# Nanobody substitutions against a Bacillales thioredoxin

The nanobody covered a patch of Bacillales thioredoxin made of the loop leading into its Cys-Gly-Thr-Cys motif, parts of the nearby helices and a second loop. All structures and binding outcomes here were computed, with no experimental measurement behind them.

Target sequence: METWTREQWETVMHDSSKALFYLYTPICGTCMVASKMMEVIHAMRKSIPMGKADLNYIEDLAVDYQIESVPCLLIAEDGVIKEKIYAFQSVPHLLEKIG

Starting nanobody: QVQLVESGGGLVQAGDSLRLSCAASGLTFSTYIMGWFRQAPGREREFVASIDTDGSTYYGTDSVKGRFAISRDNAKNTMYLQMNSLKPEDTAVYYCAAQRARWGPGSRIYWGQGTQVTVSS

Here is the predicted structure of the unmutated complex.
């Protein structure tokens, strides 16, 4: 899964009918499990553009998007943030949210 | 001002044990995720272990898992790393890290100065 800057994310979000952005930090233990779930989803949904970022390197996005914790999955549809998911739970749960 | 001070590093032989400590000040310790990272010469800093506010623990690689144990004592504002069955590849500077569990404006990761661990064969 590719690492995106905020600019890359916002370009993809605007240009795509659906896009995913996975936010993490290196010290976040629950992010280790979430990262594995995101790799599975990336393999299962190859037509959906997906990227990731370490929130420590995009703090302005964290402020502007009001990100409360990590791991966080942003789901955008038609250029608009549809959901911010903090409780990943399971791959089936995430797939229900993604569609 | 947040300060993280590591101690317990040193020179040991393969198979030995070491216990690292990280004393924290200037933060509300119980609300922080605490972690250990390490950096060998010429390599990038890598995740070793972390312990969340609820005591849940996480480890970076399979080679660390089962040999290293992270713990915290909130009453002493101190985190520990017990390192057993040390190998030459564990040779690195070990860094304490802290980040507030709830992300918000002004959140940042804090780093200690590091403590050298050298494992000779």
């Amino acid at each position: 899964m590719e690492t995106w800057t905020r600019e890359q994310w916002e370009t993809v979000m605007h240009d795509s009918s659906k896009a995913l952005f996975y936010l993490y930090t290196p010290i976040c233990g629950t992010c280790m499990v979430a990262s594995k779930m995101m790799e599975v989803i990336h393999a299962m949904r190859k037509s959906i553009p997906m990227g990731k970022a370490d929130l420590n390197y995009i703090e302005d996005l964290a402020v502007d998007y009001q990100i409360e914790s990590v791991p966080c999955l942003l789901i955008a549809e038609d250029g608009v943030i549809k959901e911010k998911i903090y409780a990943f739970q399971s791959v089936p749960h995430l797939l229900e949210k993604i569609g | 001002q947040v300060q993280l001070v590591e101690s317990g590093g040193g020179l040991v032989q393969a198979g030995d044990s070491l216990r690292l400590s990280c004393a924290a000040s200037g933060l509300t310790f119980s609300t922080y995720i605490m972690g250990w990272f390490r950096q060998a010469p010429g390599r990038e800093r890598e995740f070793v272990a972390s312990i969340d506010t609820d005591g849940s623990t996480y480890y970076g690689t399979d080679s660390v898992k089962g040999r290293f144990a992270i713990s915290r004592d909130n009453a002493k504002n101190t985190m520990y790393l017990q390192m057993n069955s040390l190998k030459p590849e564990d040779t690195a500077v070990y860094y304490c890290a802290a980040q507030r569990a709830r992300w918000g404006p002004g959140s940042r990761i804090y780093w200690g100065q590091g403590t050298q661990v050298t494992v000779s064969s």

Numbering runs sequentially along each chain and follows no antibody scheme. At the start, the target's Ile27 lay against the binder's Ile33, Phe37, Ser50, Gln99 and Ile109. The binder's CDR2 covered target Gly29 and Thr30, and its CDR3 reached target Asn56 and Glu68. Every substitution was made in the binder, on the best design so far.

Variant 1. Isoleucine 33 to leucine in CDR1 was paired with serine 107 to tyrosine in CDR3. Ile33 had packed on target Ile27, and Ser107 had grazed target Glu59. Predicted affinity worsened, and the pair was dropped. Leu33 still met Ile27, while Tyr107 only brushed the target around Leu55 and Val70. Binder Arg102 lost its salt bridge to target Glu68, suggesting that the new ring disturbed CDR3.

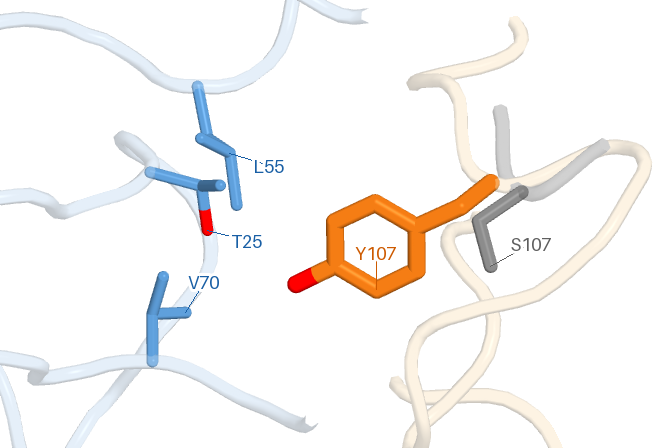
Serine 107 to tyrosine near target Thr25, Leu55 and Val70, with the old side chain gray, the new one orange and target residues blue. In every panel, a dashed line is a polar contact in that particular model; the text counts only contacts that most of the models share.

Variant 2. This combined tyrosine 59 to arginine, arginine 102 to glutamine and tryptophan 103 to valine. Tyr59 had grazed target Met32, Arg102 had paired with target Glu68, and Trp103 had rested on target Thr25, Leu55, Asn56, Ala62 and Glu68. Together they shifted predicted binding unfavorably and were discarded. Arg59 stayed peripheral and Gln102 formed no salt bridge. Val103 kept the backbone hydrogen bond to Glu68 but packed only there and on target Ser69, probably being too short to reach the helical surface.

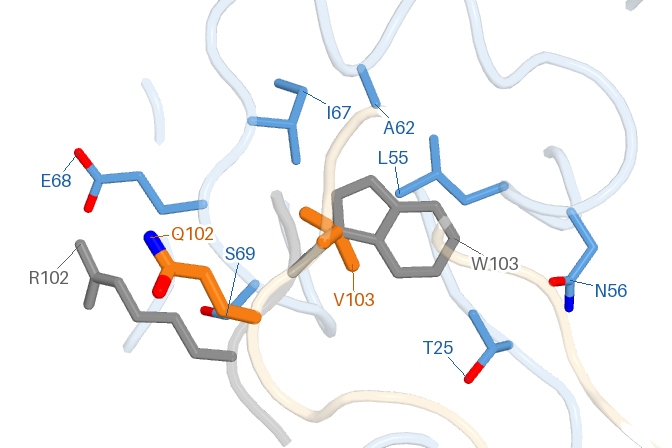
Tryptophan 103 to valine and arginine 102 to glutamine, with target residues including Leu55, Asn56, Ala62 and Glu68.

Variant 3. Glycine 35 to serine altered a CDR1 position in faint contact with target Ile27. It strongly disfavored modelled binding and was not kept. No reliable pose emerged, suggesting that even a small side chain lacked room here.

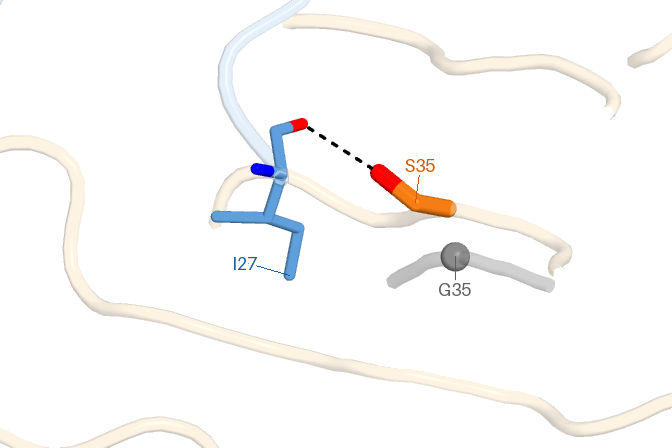
Glycine 35 to serine beside target Ile27.

Variant 4. Isoleucine 33 to threonine came with serine 50 to glycine in CDR2. Both old residues had packed on target Ile27, and Ser50 had also hydrogen-bonded to its backbone. Predicted binding diminished, so neither was retained. Thr33 still touched Ile27, but Gly50 made no lasting contact. CDR3 gained a backbone hydrogen bond to target Asn56 while losing its polar links to target Glu68. Thinner cover around Ile27 may have loosened the fit.

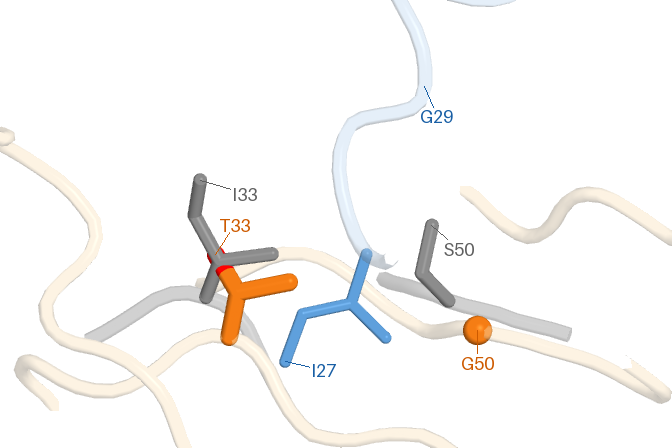
Isoleucine 33 to threonine and serine 50 to glycine, with target Ile27 and Gly29.

Variant 5. Isoleucine 33 to tryptophan enlarged a side chain that had packed only on target Ile27. Engagement was predicted to be enhanced, making this the best design so far. Trp33 spanned target Ile27, Cys28 and Val70, and binder Gln99 gained packing on target Thr25. The broad indole ring probably covered nonpolar surface beyond isoleucine's reach.

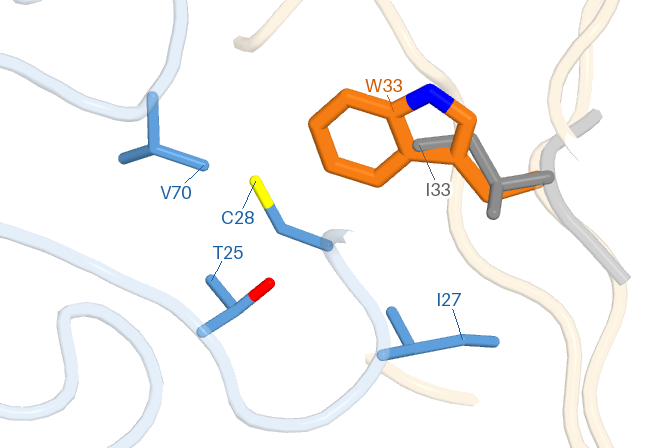
Isoleucine 33 to tryptophan, with target Thr25, Ile27, Cys28 and Val70.

Variant 6. Aspartate 52 to asparagine was joined by arginine 108 to tyrosine. Asp52 had skimmed target Thr30, and Arg108 target Asn56 and Glu59. The modelled interaction suffered, and the pair was set aside. Asn52 remained marginal, Tyr108 packed on Glu59, and binder Gln99 lost its packing on target Thr25. Removing a positive charge near Glu59 may have cost more than the ring supplied.

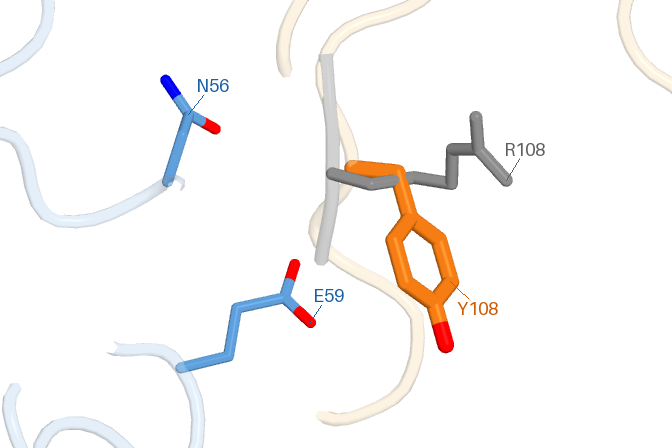
Arginine 108 to tyrosine near target Asn56 and Glu59.

Variant 7. CDR2 received serine 50 to methionine, tyrosine 58 to asparagine and tyrosine 59 to asparagine. Ser50 had bonded to target Ile27, Tyr58 had covered target Gly29 and Thr30, and Tyr59 had grazed target Met32. Computed affinity fell, and the set was dropped. Met50 packed on Ile27 and Gly29 without the hydrogen bond, Asn58 traded Thr30 for Met32, and Asn59 stayed peripheral. Losing either the bond or the ring at 58 could explain the decline.

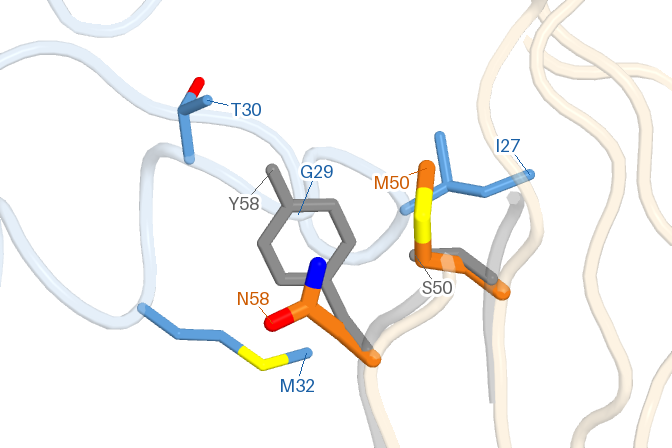
Serine 50 to methionine and tyrosine 58 to asparagine, with target Ile27, Gly29, Thr30 and Met32.

Variant 8. Alanine 98 to leucine accompanied tryptophan 103 to asparagine. Ala98 had lightly touched target Ile27, while Trp103 had stretched from target Leu55 to Glu68. Predicted binding shifted unfavorably, and both were discarded. Leu98 added no packing, and Asn103 merely brushed Glu68, without the backbone hydrogen bond. As in variant 2, losing the tryptophan's broad contact was a likely cause.

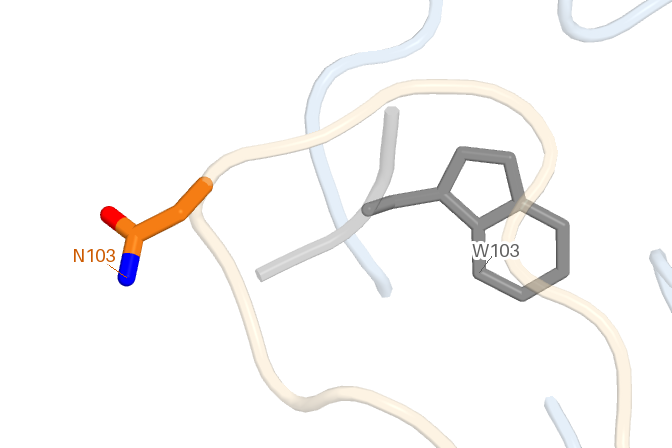
Tryptophan 103 to asparagine, with the old binder laid onto the new pose and no target residue close enough to draw.

Variant 9. Alanine 97 to leucine changed a residue at the base of CDR3 that had grazed target Ile27. It heavily disfavored predicted binding and was left behind. The complex could not be modelled with confidence, perhaps because leucine crowded the binder residues surrounding Ile27.

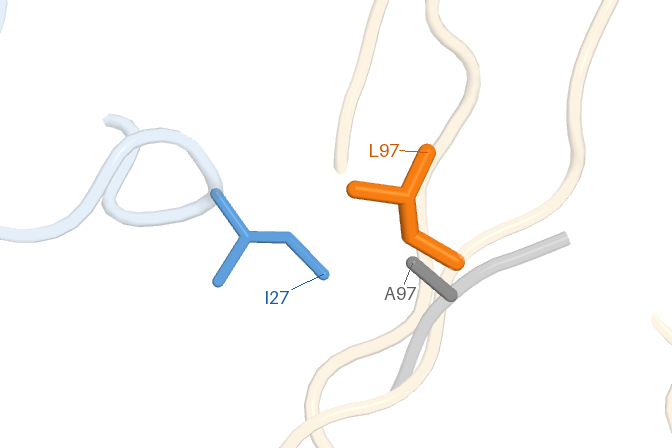
Alanine 97 to leucine beside target Ile27.

Variant 10. Serine 50 to glutamate was combined with serine 107 to threonine. Ser50 had hydrogen-bonded to the backbone of target Ile27, and Ser107 had skimmed target Glu59. Predicted binding was roughly preserved, and the best design so far stood. Glu50 packed on Ile27 and bonded to the backbone of target Gly29, plausibly replacing the serine's bond. Thr107 stayed marginal, and binder Ile109 moved its packing from Ile27 to target Pro26.

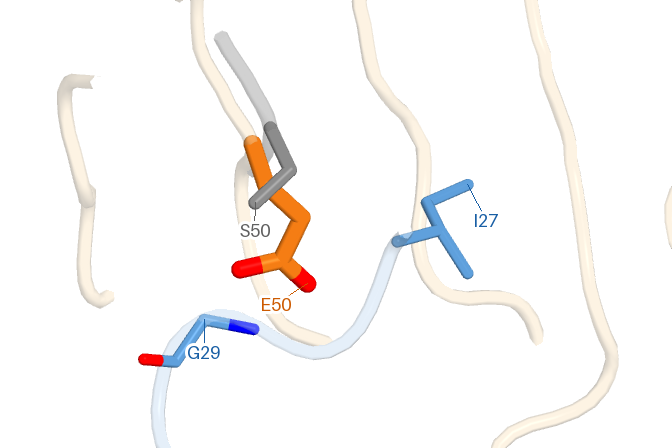
Serine 50 to glutamate, with target Ile27 and Gly29.

Variant 11. The substitutions were threonine 31 to aspartate, tyrosine 58 to phenylalanine and alanine 101 to lysine. Thr31 had made no stable contact, Tyr58 had covered target Gly29 and Thr30, and Ala101 had grazed target Ser69. Modelled engagement was enhanced, and all three entered the best design so far. Asp31 stayed clear of the target, Phe58 kept the ring's contacts, and Lys101 brushed target Glu68 and Ser69. Binder Trp33 shifted from target Val70 to Gly29, Trp103 gained Ser69, and Gln99 lost packing. Charge attraction to Glu68 may have helped, but no substitution was tested alone.

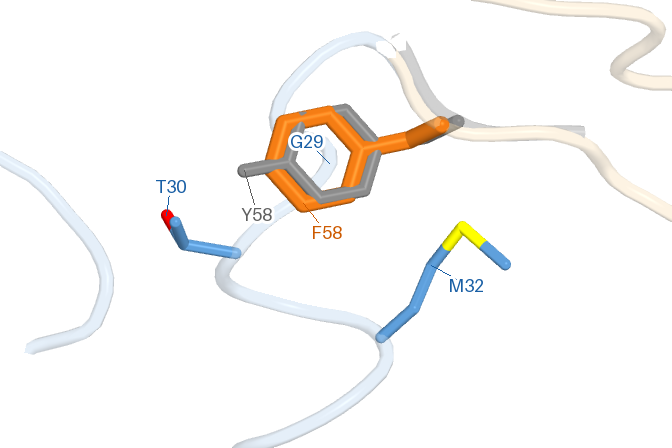
Tyrosine 58 to phenylalanine, with target Gly29, Thr30 and Met32.

Variant 12. Glycine 35 to valine came with serine 107 to lysine, at positions that had lightly touched target Ile27 and Glu59, respectively. The predicted interaction suffered badly, and the pair was dropped. No dependable pose was found. Since serine alone at 35 had done likewise, crowding by valine was the likelier cause.

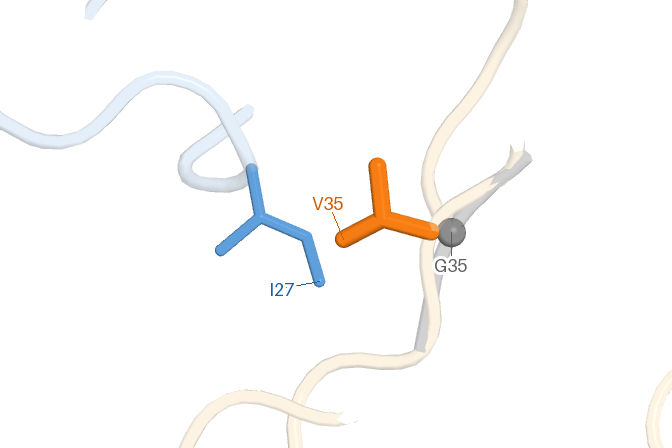
Glycine 35 to valine near target Ile27, with the variant laid onto the earlier design's pose.

Variant 13. This combined tryptophan 33 to alanine, phenylalanine 58 to glycine and isoleucine 109 to glutamine. The two rings had covered target Ile27 through Thr30, and Ile109 by now only grazed target Ile27 and Asn56. Predicted affinity worsened sharply, and none was kept. The binder had no trustworthy placement, probably because so much nonpolar surface disappeared at once.

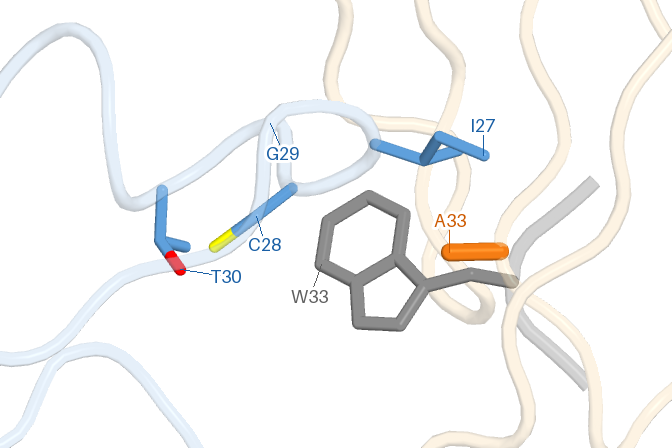
Tryptophan 33 to alanine, with target Ile27, Cys28, Gly29 and Thr30.

Variant 14. Serine 50 to methionine was paired with isoleucine 109 to asparagine. Ser50 had bonded to target Ile27, which Ile109 had brushed. Computed binding shifted very unfavorably, and the pair was discarded. No convincing pose resulted. Met50 had still allowed one in variant 7, so a polar residue at 109 may have added to the damage.

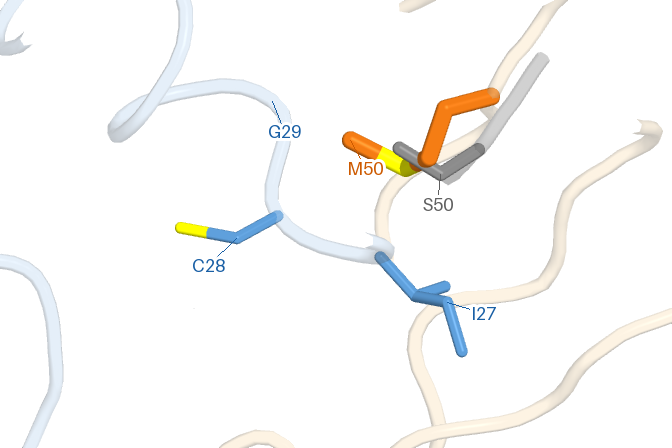
Serine 50 to methionine, with target Ile27, Cys28 and Gly29.

Variant 15. CDR3 received glycine 104 to threonine and isoleucine 109 to leucine. Gly104 had lacked stable contact, and Ile109 had skimmed target Ile27 and Asn56. The pair favored predicted binding and became part of the best design so far. Leu109 packed on Ile27, while Thr104 stayed off the target. Binder Lys101 gained a backbone hydrogen bond to target Ser69, and Trp33 returned to target Val70, though Trp103 lost some packing. Leucine may have fitted Ile27 better, or threonine may have steadied the loop.

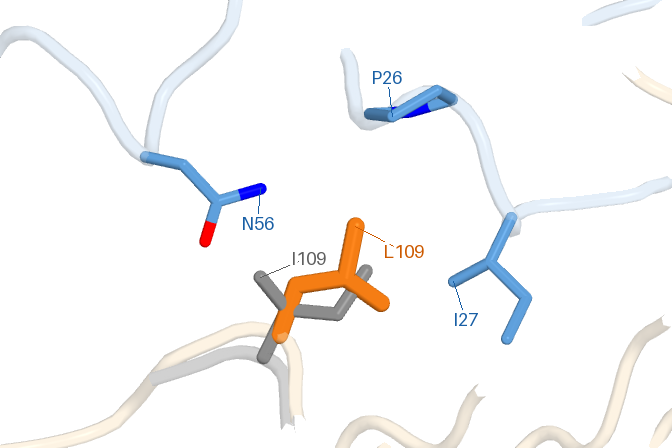
Isoleucine 109 to leucine, with target Pro26, Ile27 and Asn56.

Variant 16. Phenylalanine 58 to tyrosine came with lysine 101 to leucine. Phe58 had covered target Gly29 and Thr30, and Lys101 had made a backbone hydrogen bond to target Ser69. Predicted binding was greatly diminished, and neither was retained. Tyr58 packed only on Gly29, and Leu101 lost steady contact. Earlier designs had accommodated Tyr58, which cast suspicion on Leu101, although the contacts did not fully explain so large a fall.

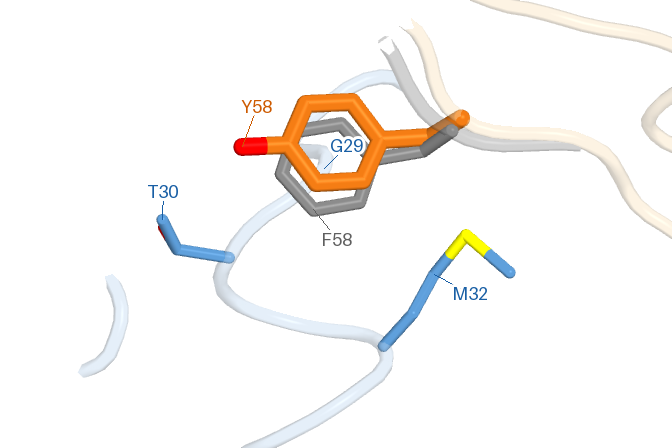
Phenylalanine 58 to tyrosine, with target Gly29, Thr30 and Met32.

The best design overall was variant 15, carrying Asp31, Trp33, Phe58, Lys101, Thr104 and Leu109. It had a confidently modelled interface and was predicted to bind far better than the start.

Final nanobody: QVQLVESGGGLVQAGDSLRLSCAASGLTFSDYWMGWFRQAPGREREFVASIDTDGSTFYGTDSVKGRFAISRDNAKNTMYLQMNSLKPEDTAVYYCAAQRKRWTPGSRLYWGQGTQVTVSS

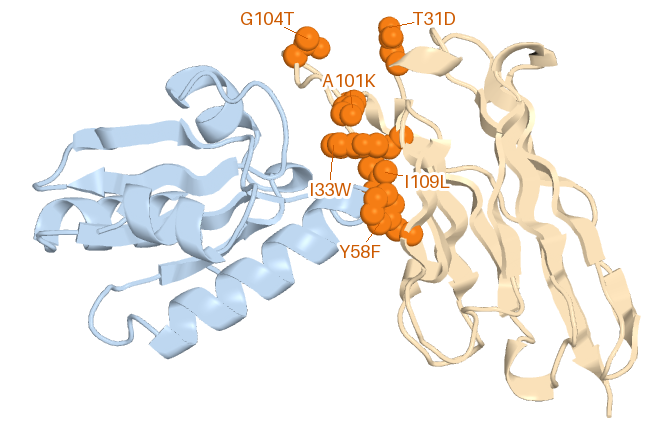
The final complex, with the target pale blue, the binder pale orange and side chains differing from the start as orange spheres.

The predictions favored a nonpolar enclosure for target Ile27, built from binder Trp33, Phe37 and Leu109, with Trp33 the only gain shown in isolation. They favored a side chain at binder position 50 able to hydrogen-bond to the target's backbone, an aromatic ring at 58 over target Gly29 and Thr30, and Trp103 against target Leu55, Asn56 and Ala62. Binder Phe47 on target Met32 and Gln99, bonded to target Thr25 and Asn56, were never varied. Backbone hydrogen bonds from binder Trp103 and Lys101 held target Glu68 and Ser69. The predictions argued against enlarging binder Gly35 or Ala97 and, less directly because other substitutions came along, against shrinking the aromatic residues or placing a polar side chain at 109.